# Editing a minibinder against a winged helix-turn-helix regulator

The target is a winged helix-turn-helix transcriptional regulator from Ignavibacteria.

Target sequence: MMENIRFFKALCDPNRLRILKMLQTRVLCVCELTEALGLAASTVSNHCKVLKEAGFLIEKKDGKWVNYGLNPAPADERIPRFLNELDFWLADKGDSIKWQETACRVDRNVICCR

Starting binder: GFDFSELGKDIRENARSKEEFAAIVRRHARRNPDLGVSDRIISKAAEIYFEVIENSDDEFSPEEIETLAIVVFKFPLKYPNQ

Structure prediction before any mutation:
Amino acid sequence: MMENIRFFKALCDPNRLRILKMLQTRVLCVCELTEALGLAASTVSNHCKVLKEAGFLIEKKDGKWVNYGLNPAPADERIPRFLNELDFWLADKGDSIKWQETACRVDRNVICCR
Amino acid sequence: GFDFSELGKDIRENARSKEEFAAIVRRHARRNPDLGVSDRIISKAAEIYFEVIENSDDEFSPEEIETLAIVVFKFPLKYPNQ
Repeated sequence: MMENIRFFKALCDPNRLRILKMLQTRVLCVCELTEALGLAASTVSNHCKVLKEAGFLIEKKDGKWVNYGLNPAPADERIPRFLNELDFWLADKGDSIKWQETACRVDRNVICCR
Repeated sequence: GFDFSELGKDIRENARSKEEFAAIVRRHARRNPDLGVSDRIISKAAEIYFEVIENSDDEFSPEEIETLAIVVFKFPLKYPNQ
């Protein structure tokens, strides 16, 4: 019951699905995700916490940066199955390529120098 | 193809019960009979949808409700033995 609620609640926001797609490409920090989504940093940080608490993400420190990556060994078996079909879950069917390309382009060293 | 965004909006606006959820899904499924939607899939999706909404402490925005409806319907389509 609580695992169902946590799992499906984590996936009921289109921006959280976009975050998952970007993290399939590489590990990203909150500032890179914020730039990619055009959202407030506190909003993106909360999305990442919701996804981490559901088992989708792990937090990785890299000096001063708070990074997120996909959990390599999630306890919930549904997580790898869901992620394997993430393009099917995205609302904008053409957007998989967009978010993959965006994740490759964002660079915390450029963003933070502004 | 099947318009999941239209389904999600219809459920957000009109599904006040599991029975109404099921009726809405059947109406949309008639337009795409090859999708392979069964009564078991519809019933499972309805159960999860209302379980999440009724048992969560958080309020849901319209976009969250629409996305939830889409995900709970798509998941048993992909994994019918779950």

All structures and binding outcomes here are computed predictions, not measurements.

## Design 1: V71I and F75Y

The starting binder is our first reference. On its fourth helix, V71 touches target F8 and L11, while F75 lies against target F7, F8, R78, F82 and W89.

I'd call this pair a predicted winner for binding, and it becomes the reference. I71 now meets target F8, F82 and W89, and Y75 keeps the old ring's partners except F82. The larger isoleucine may fill this aromatic patch better, though neither edit is tested alone.

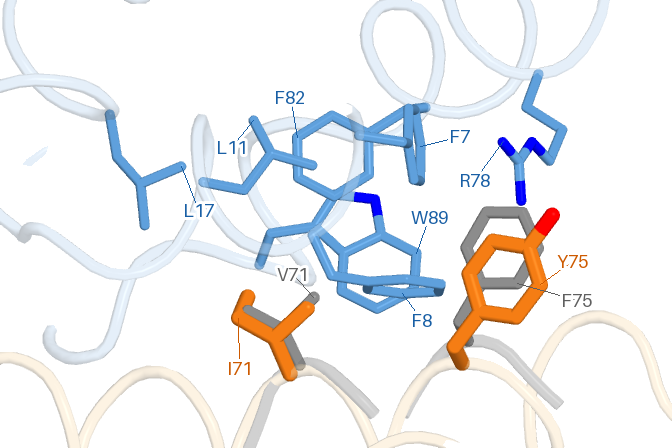
V71I and F75Y near target F7, F8, F82 and W89, with old side chains gray, new ones orange and target residues blue. In every panel, a dashed line is a polar contact in that particular model; the discussion ignores those that don't recur across predictions.

## Design 2: N55D and E64R

N55, on binder helix 3, touches target I5. E64, on helix 4, rests on target C12 and forms a salt bridge with R16, close to the negatively charged D13.

Under these edits, the interface is expected to weaken, so the reference stays. D55 pairs with target K9 and R64 keeps only C12, while the binder shifts and loses its hydrogen bond to the target's F88 backbone. Reversing the charge may cost more near R16 than it gains near D13.

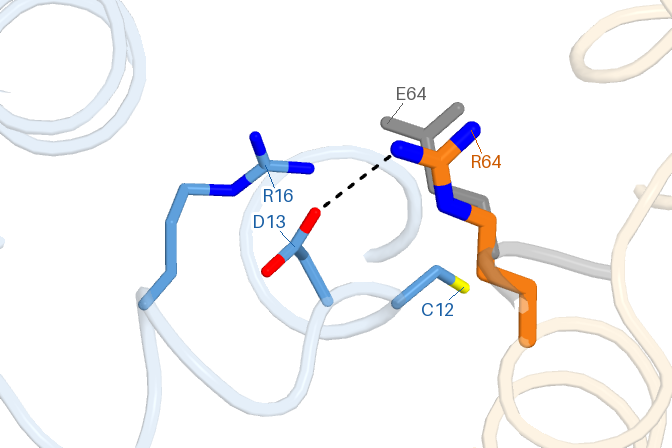
E64R beside target C12, D13 and R16.

## Design 3: N55W and Y75V

Binder N55 contacts target I5, and binder Y75 sits among target F7, F8, R78 and W89.

The variant is predicted to bind far less tightly than the reference and is dropped. It cannot be placed reliably on the target, so its contacts are unknown. Valine probably leaves much of the ring's space empty, and tryptophan may crowd position 55.

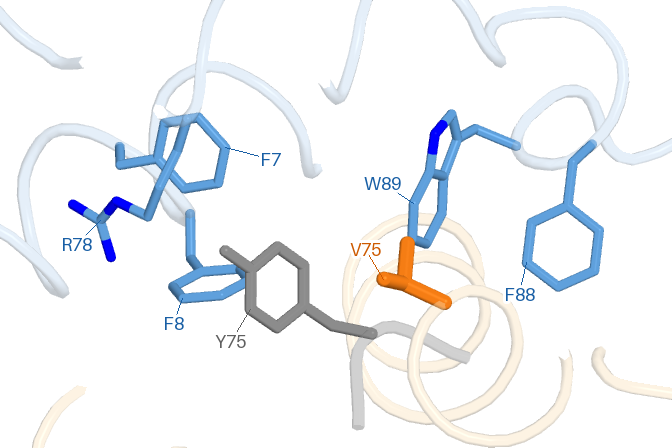
Y75V laid onto the reference's pose, near target F7, F8, R78 and W89.

## Design 4: I48L and T67I

I48, on binder helix 3, touches target F8. T67, on helix 4, touches target C12 and D13.

For this binder, the pair is about neutral for predicted binding and is not kept. L48 still meets target F8, and I67 adds target P14, but binder Y79 loses touch with target W89. An added contact need not mean a better interface.

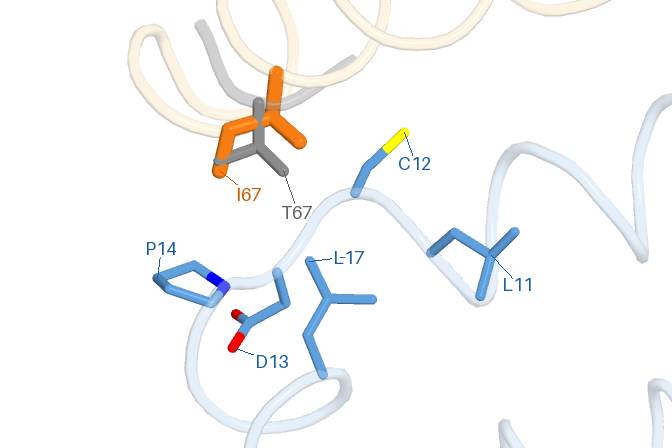
T67I beside target C12, D13 and P14.

## Design 5: E51I and Y75H

E51, on binder helix 3, touches target M2 and hydrogen-bonds to N4. Binder Y75 occupies the patch formed by target F7, F8, R78 and W89.

I'd call this pair a heavy loser for predicted binding, and the reference stands. I51 only grazes target M1 and I5, and H75 only brushes W89. The smaller, more polar histidine seems a poor match for this greasy surface, and the lost hydrogen bond may add to the cost.

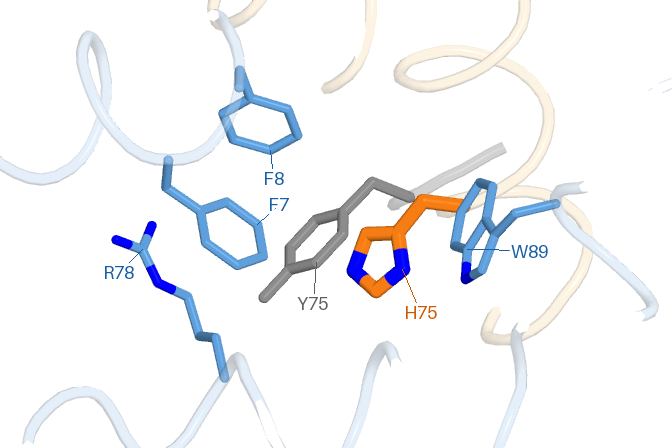
Y75H near target F7, F8, R78 and W89.

## Design 6: E64Q and L68E

Both residues lie on binder helix 4 and touch target C12. E64 also pairs with target R16, near D13.

Under these edits, the modelled interface becomes much weaker, and both are discarded. No dependable arrangement of the complex emerges. A likely cause is the charge at position 68, since burying glutamate where leucine sat means stripping away its water, although the E64 salt bridge is removed too.

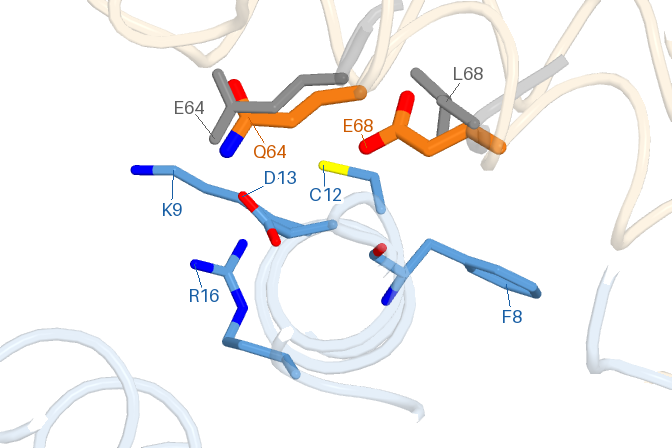
E64Q and L68E laid onto the reference's pose, near target F8, C12, D13 and R16.

## Design 7: S5E and I48L

S5, on binder helix 1, has no consistent contact with the target. Binder I48 leans on target F8.

This variant is predicted to bind more tightly than the reference and replaces it. L48 keeps target F8, while E5 just skims target A91. These contacts do not explain the gain. I48L also appears in the neutral design 4, but with a different partner, so the credit remains unsettled.

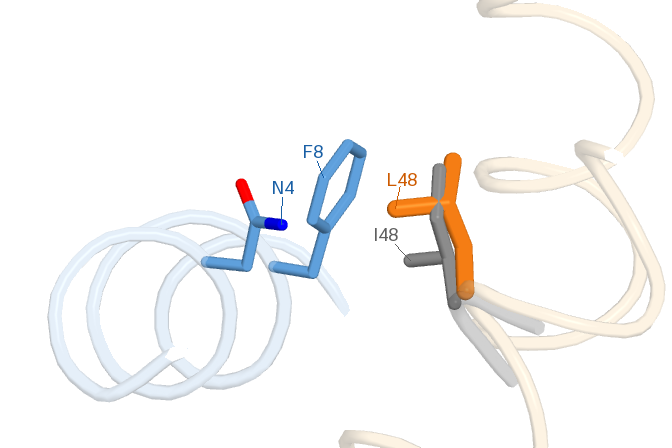
I48L beside target N4 and F8.

## Design 8: T67E and L68F

Binder T67 lies against target C12, D13 and P14, and its neighbour L68 also touches C12.

For this binder, the pair greatly hinders predicted binding and is rejected. E67 gains a salt bridge with target K93 and F68 reaches target F8, yet binder E51 loses its hydrogen bond to target N4, and binder N55 and D58 lose their packing. The bulky ring may disturb the fit, and glutamate may be unwelcome near target D13.

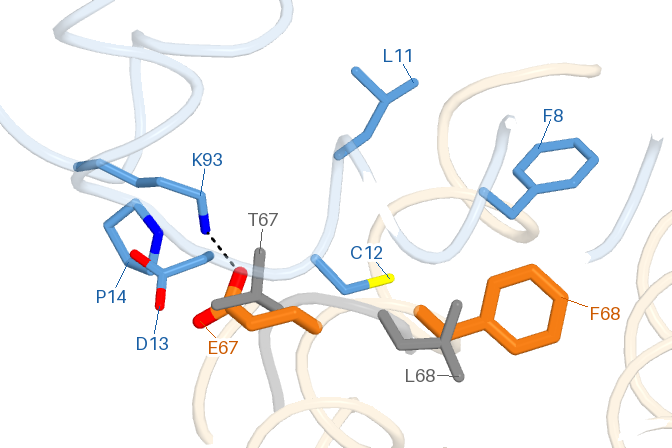
T67E and L68F with target F8, C12, D13, P14 and K93.

## Design 9: E51T and K74L

Binder E51 touches target M1 and hydrogen-bonds to N4. K74, on binder helix 4, lies along target F88 and W89 and hydrogen-bonds to the F88 backbone.

I'd call these edits a predicted loser for binding, so neither is kept. T51 touches target I5 and L74 retains both aromatic partners, but the two hydrogen bonds disappear. Leucine can mimic lysine's carbon chain but not its amino group, which may account for part of the loss.

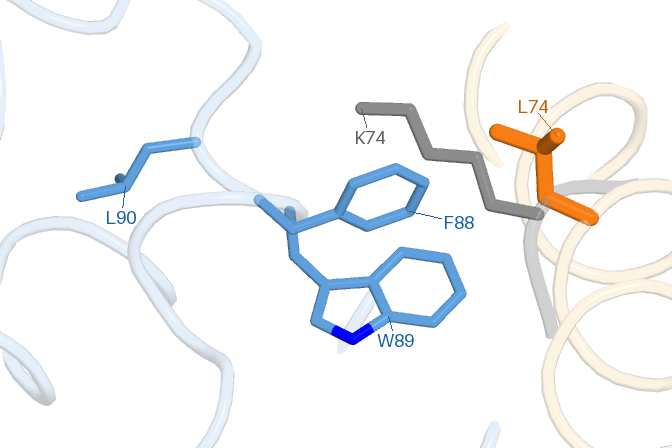
K74L beside target F88, W89 and L90.

## Design 10: E63S and V72I

On binder helix 4, E63 touches target P14 and V72 touches target F8.

Under this pair, the computed interface becomes weaker, and the reference holds. S63 has no lasting target contact, while I72 still meets F8. Serine may be too short to cover P14, or isoleucine may crowd a space that valine already fills.

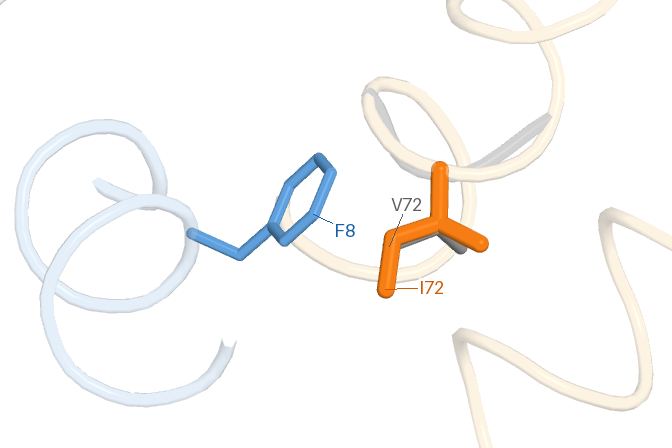
V72I against target F8.

## Design 11: E63L and K74I

Binder E63 rests on target P14. Binder K74 contacts target F88 and W89 and donates its hydrogen bond to the F88 backbone.

The variant is expected to bind less tightly than the reference and is set aside. L63 fails to hold target P14, and I74 keeps the rings without the hydrogen bond. Both losses echo designs 9 and 10, suggesting that hydrophobicity alone is not enough at these positions.

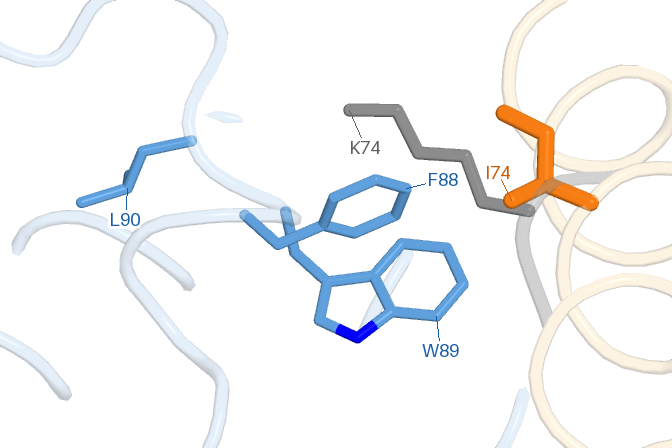
K74I beside target F88, W89 and L90.

## Design 12: E64N and P76A

In the current reference, binder E64 touches target C12 and sits near D13, with no salt bridge to R16. P76, also on helix 4, makes no regular target contact.

For this binder, the pair helps predicted binding and becomes the reference. N64 keeps target C12, A76 stays off the interface, and binder S56 now touches target K9. Asparagine plausibly relieves repulsion from D13, while alanine may steady the helix by restoring the backbone hydrogen bond that proline cannot donate. Either could be responsible.

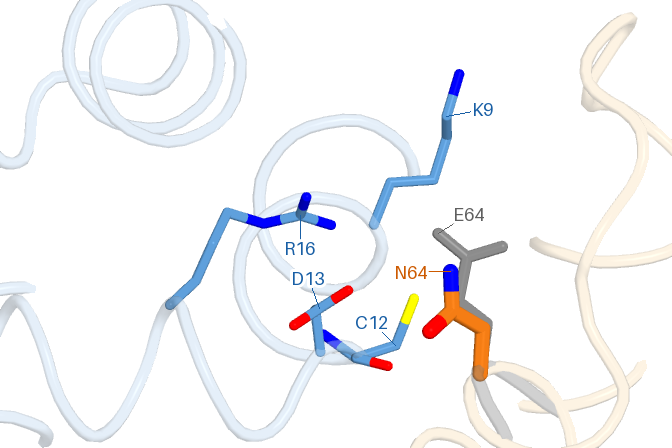
E64N near target K9, C12, D13 and R16.

## Design 13: D34E and K78R

D34 lies in a binder loop without a settled target partner. K78, on binder helix 4, forms a salt bridge with target E85.

I'd call this pair neutral for predicted binding, and the reference is unchanged. The new arginine keeps the bridge and adds target F88, while E34 gains no partner. Both edits preserve charge, which probably explains the similar result.

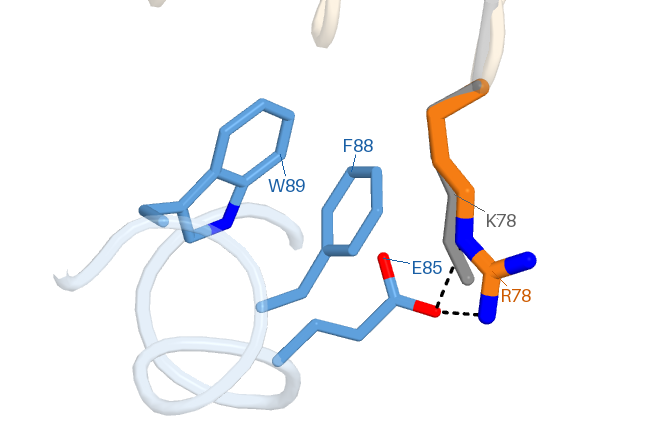
Binder K78R beside target E85, F88 and W89.

## Design 14: I53V and K78R

I53, on binder helix 3, does not consistently touch the target, while binder K78 pairs with target E85.

Under these edits, the modelled interface becomes neither clearly stronger nor weaker, and neither is carried forward. V53 stays uninvolved and arginine maintains the salt bridge. Binder Y79 adds a hydrogen bond to target E85, with no evident benefit.

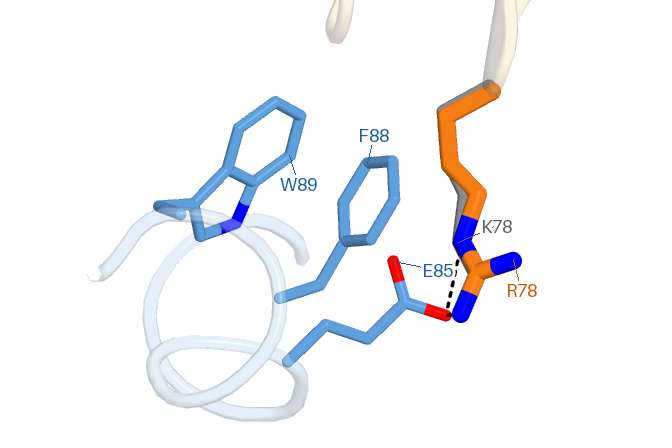
Binder K78R with target E85, F88 and W89.

## Design 15: E6A and K78R

E6, on binder helix 1, has no persistent target contact. Binder K78 again starts from its bridge to target E85.

The variant is predicted to bind about as tightly as the reference, which remains in place. A6 finds no partner, and arginine touches target E85 and F88. The charge at binder position 6 appears to matter little.

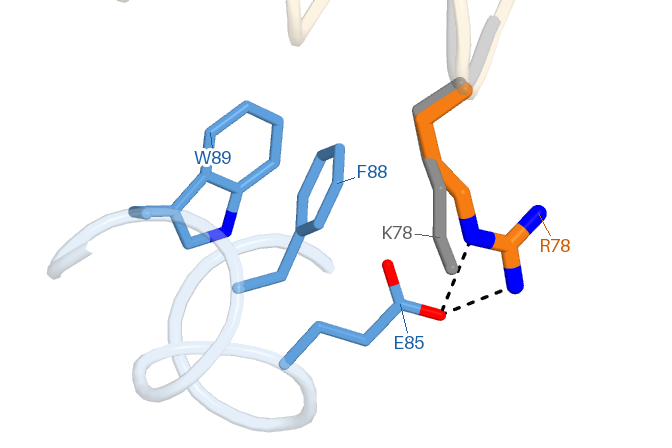
Binder K78R near target E85, F88 and W89.

## Design 16: F4Y and K78R

F4, also on binder helix 1, lacks a regular target partner, whereas binder K78 has target E85.

For this binder, the pair is computed to be binding-neutral and is left behind. Y4 only brushes target F88, and arginine again meets E85 and F88. Four similar results suggest that either positive side chain serves at binder position 78.

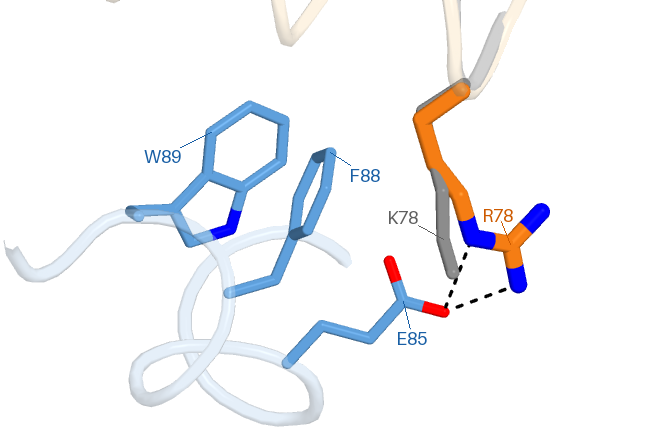
Binder K78R alongside target E85, F88 and W89.

## Design 17: L48I and E51S

Binder L48 touches target F8. Binder E51 touches target M1 and N4, hydrogen-bonding to the latter.

I'd call this pair neutral for predicted binding, so the reference stays. I48 keeps target F8, while S51 only grazes M1 and I5. The bond to N4 thus seems dispensable here, which points toward positions 75 and 74 as the likelier sources of the losses in designs 5 and 9.

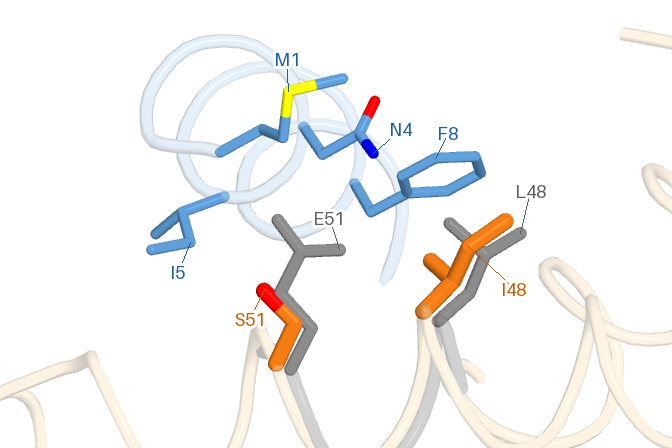
L48I and E51S near target M1, N4, I5 and F8.

## The best design

Design 12 is the best overall, with far better predicted binding than the start and a confidently modelled interface. It carries S5E, I48L, E64N, V71I, F75Y and P76A.

Final binder: GFDFEELGKDIRENARSKEEFAAIVRRHARRNPDLGVSDRIISKAAELYFEVIENSDDEFSPENIETLAIIVFKYALKYPNQ

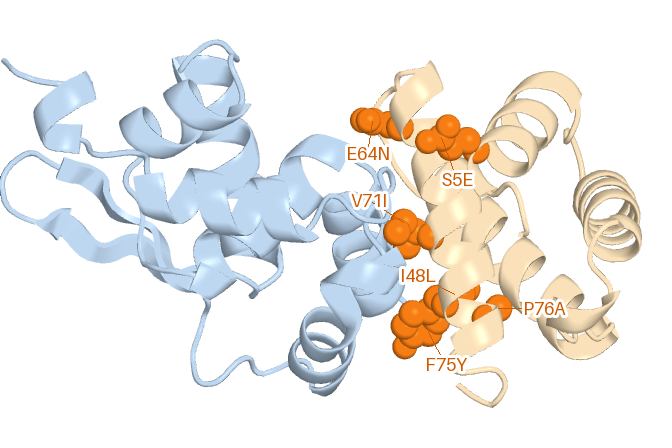
The final complex, with the target pale blue, the binder pale orange and side chains that differ from the start as orange spheres.

## What this target wants from a binder

The predictions favor a hydrophobic face on binder helix 4, set against target F7, F8, C12 and W89. That means a large aromatic residue at 75, isoleucine at 71, valine at 72 and leucine at 68, supported by leucine or isoleucine at 48 on helix 3.

Around this core, they favor polar binder residues matched to their neighbours: lysine at 74 for the target's F88 backbone, lysine or arginine at 78 for target E85, glutamate at 63 against target P14, and neutral asparagine at 64 near target D13. Alanine at 76 may support the helix.

They disfavor designs that shrink the side chain at 75, put charge or extra bulk at 68, place an acid at 67, or give up the contact at 63 or the hydrogen bond at 74. Because every edit comes paired with another, each of these single-position preferences is an inference.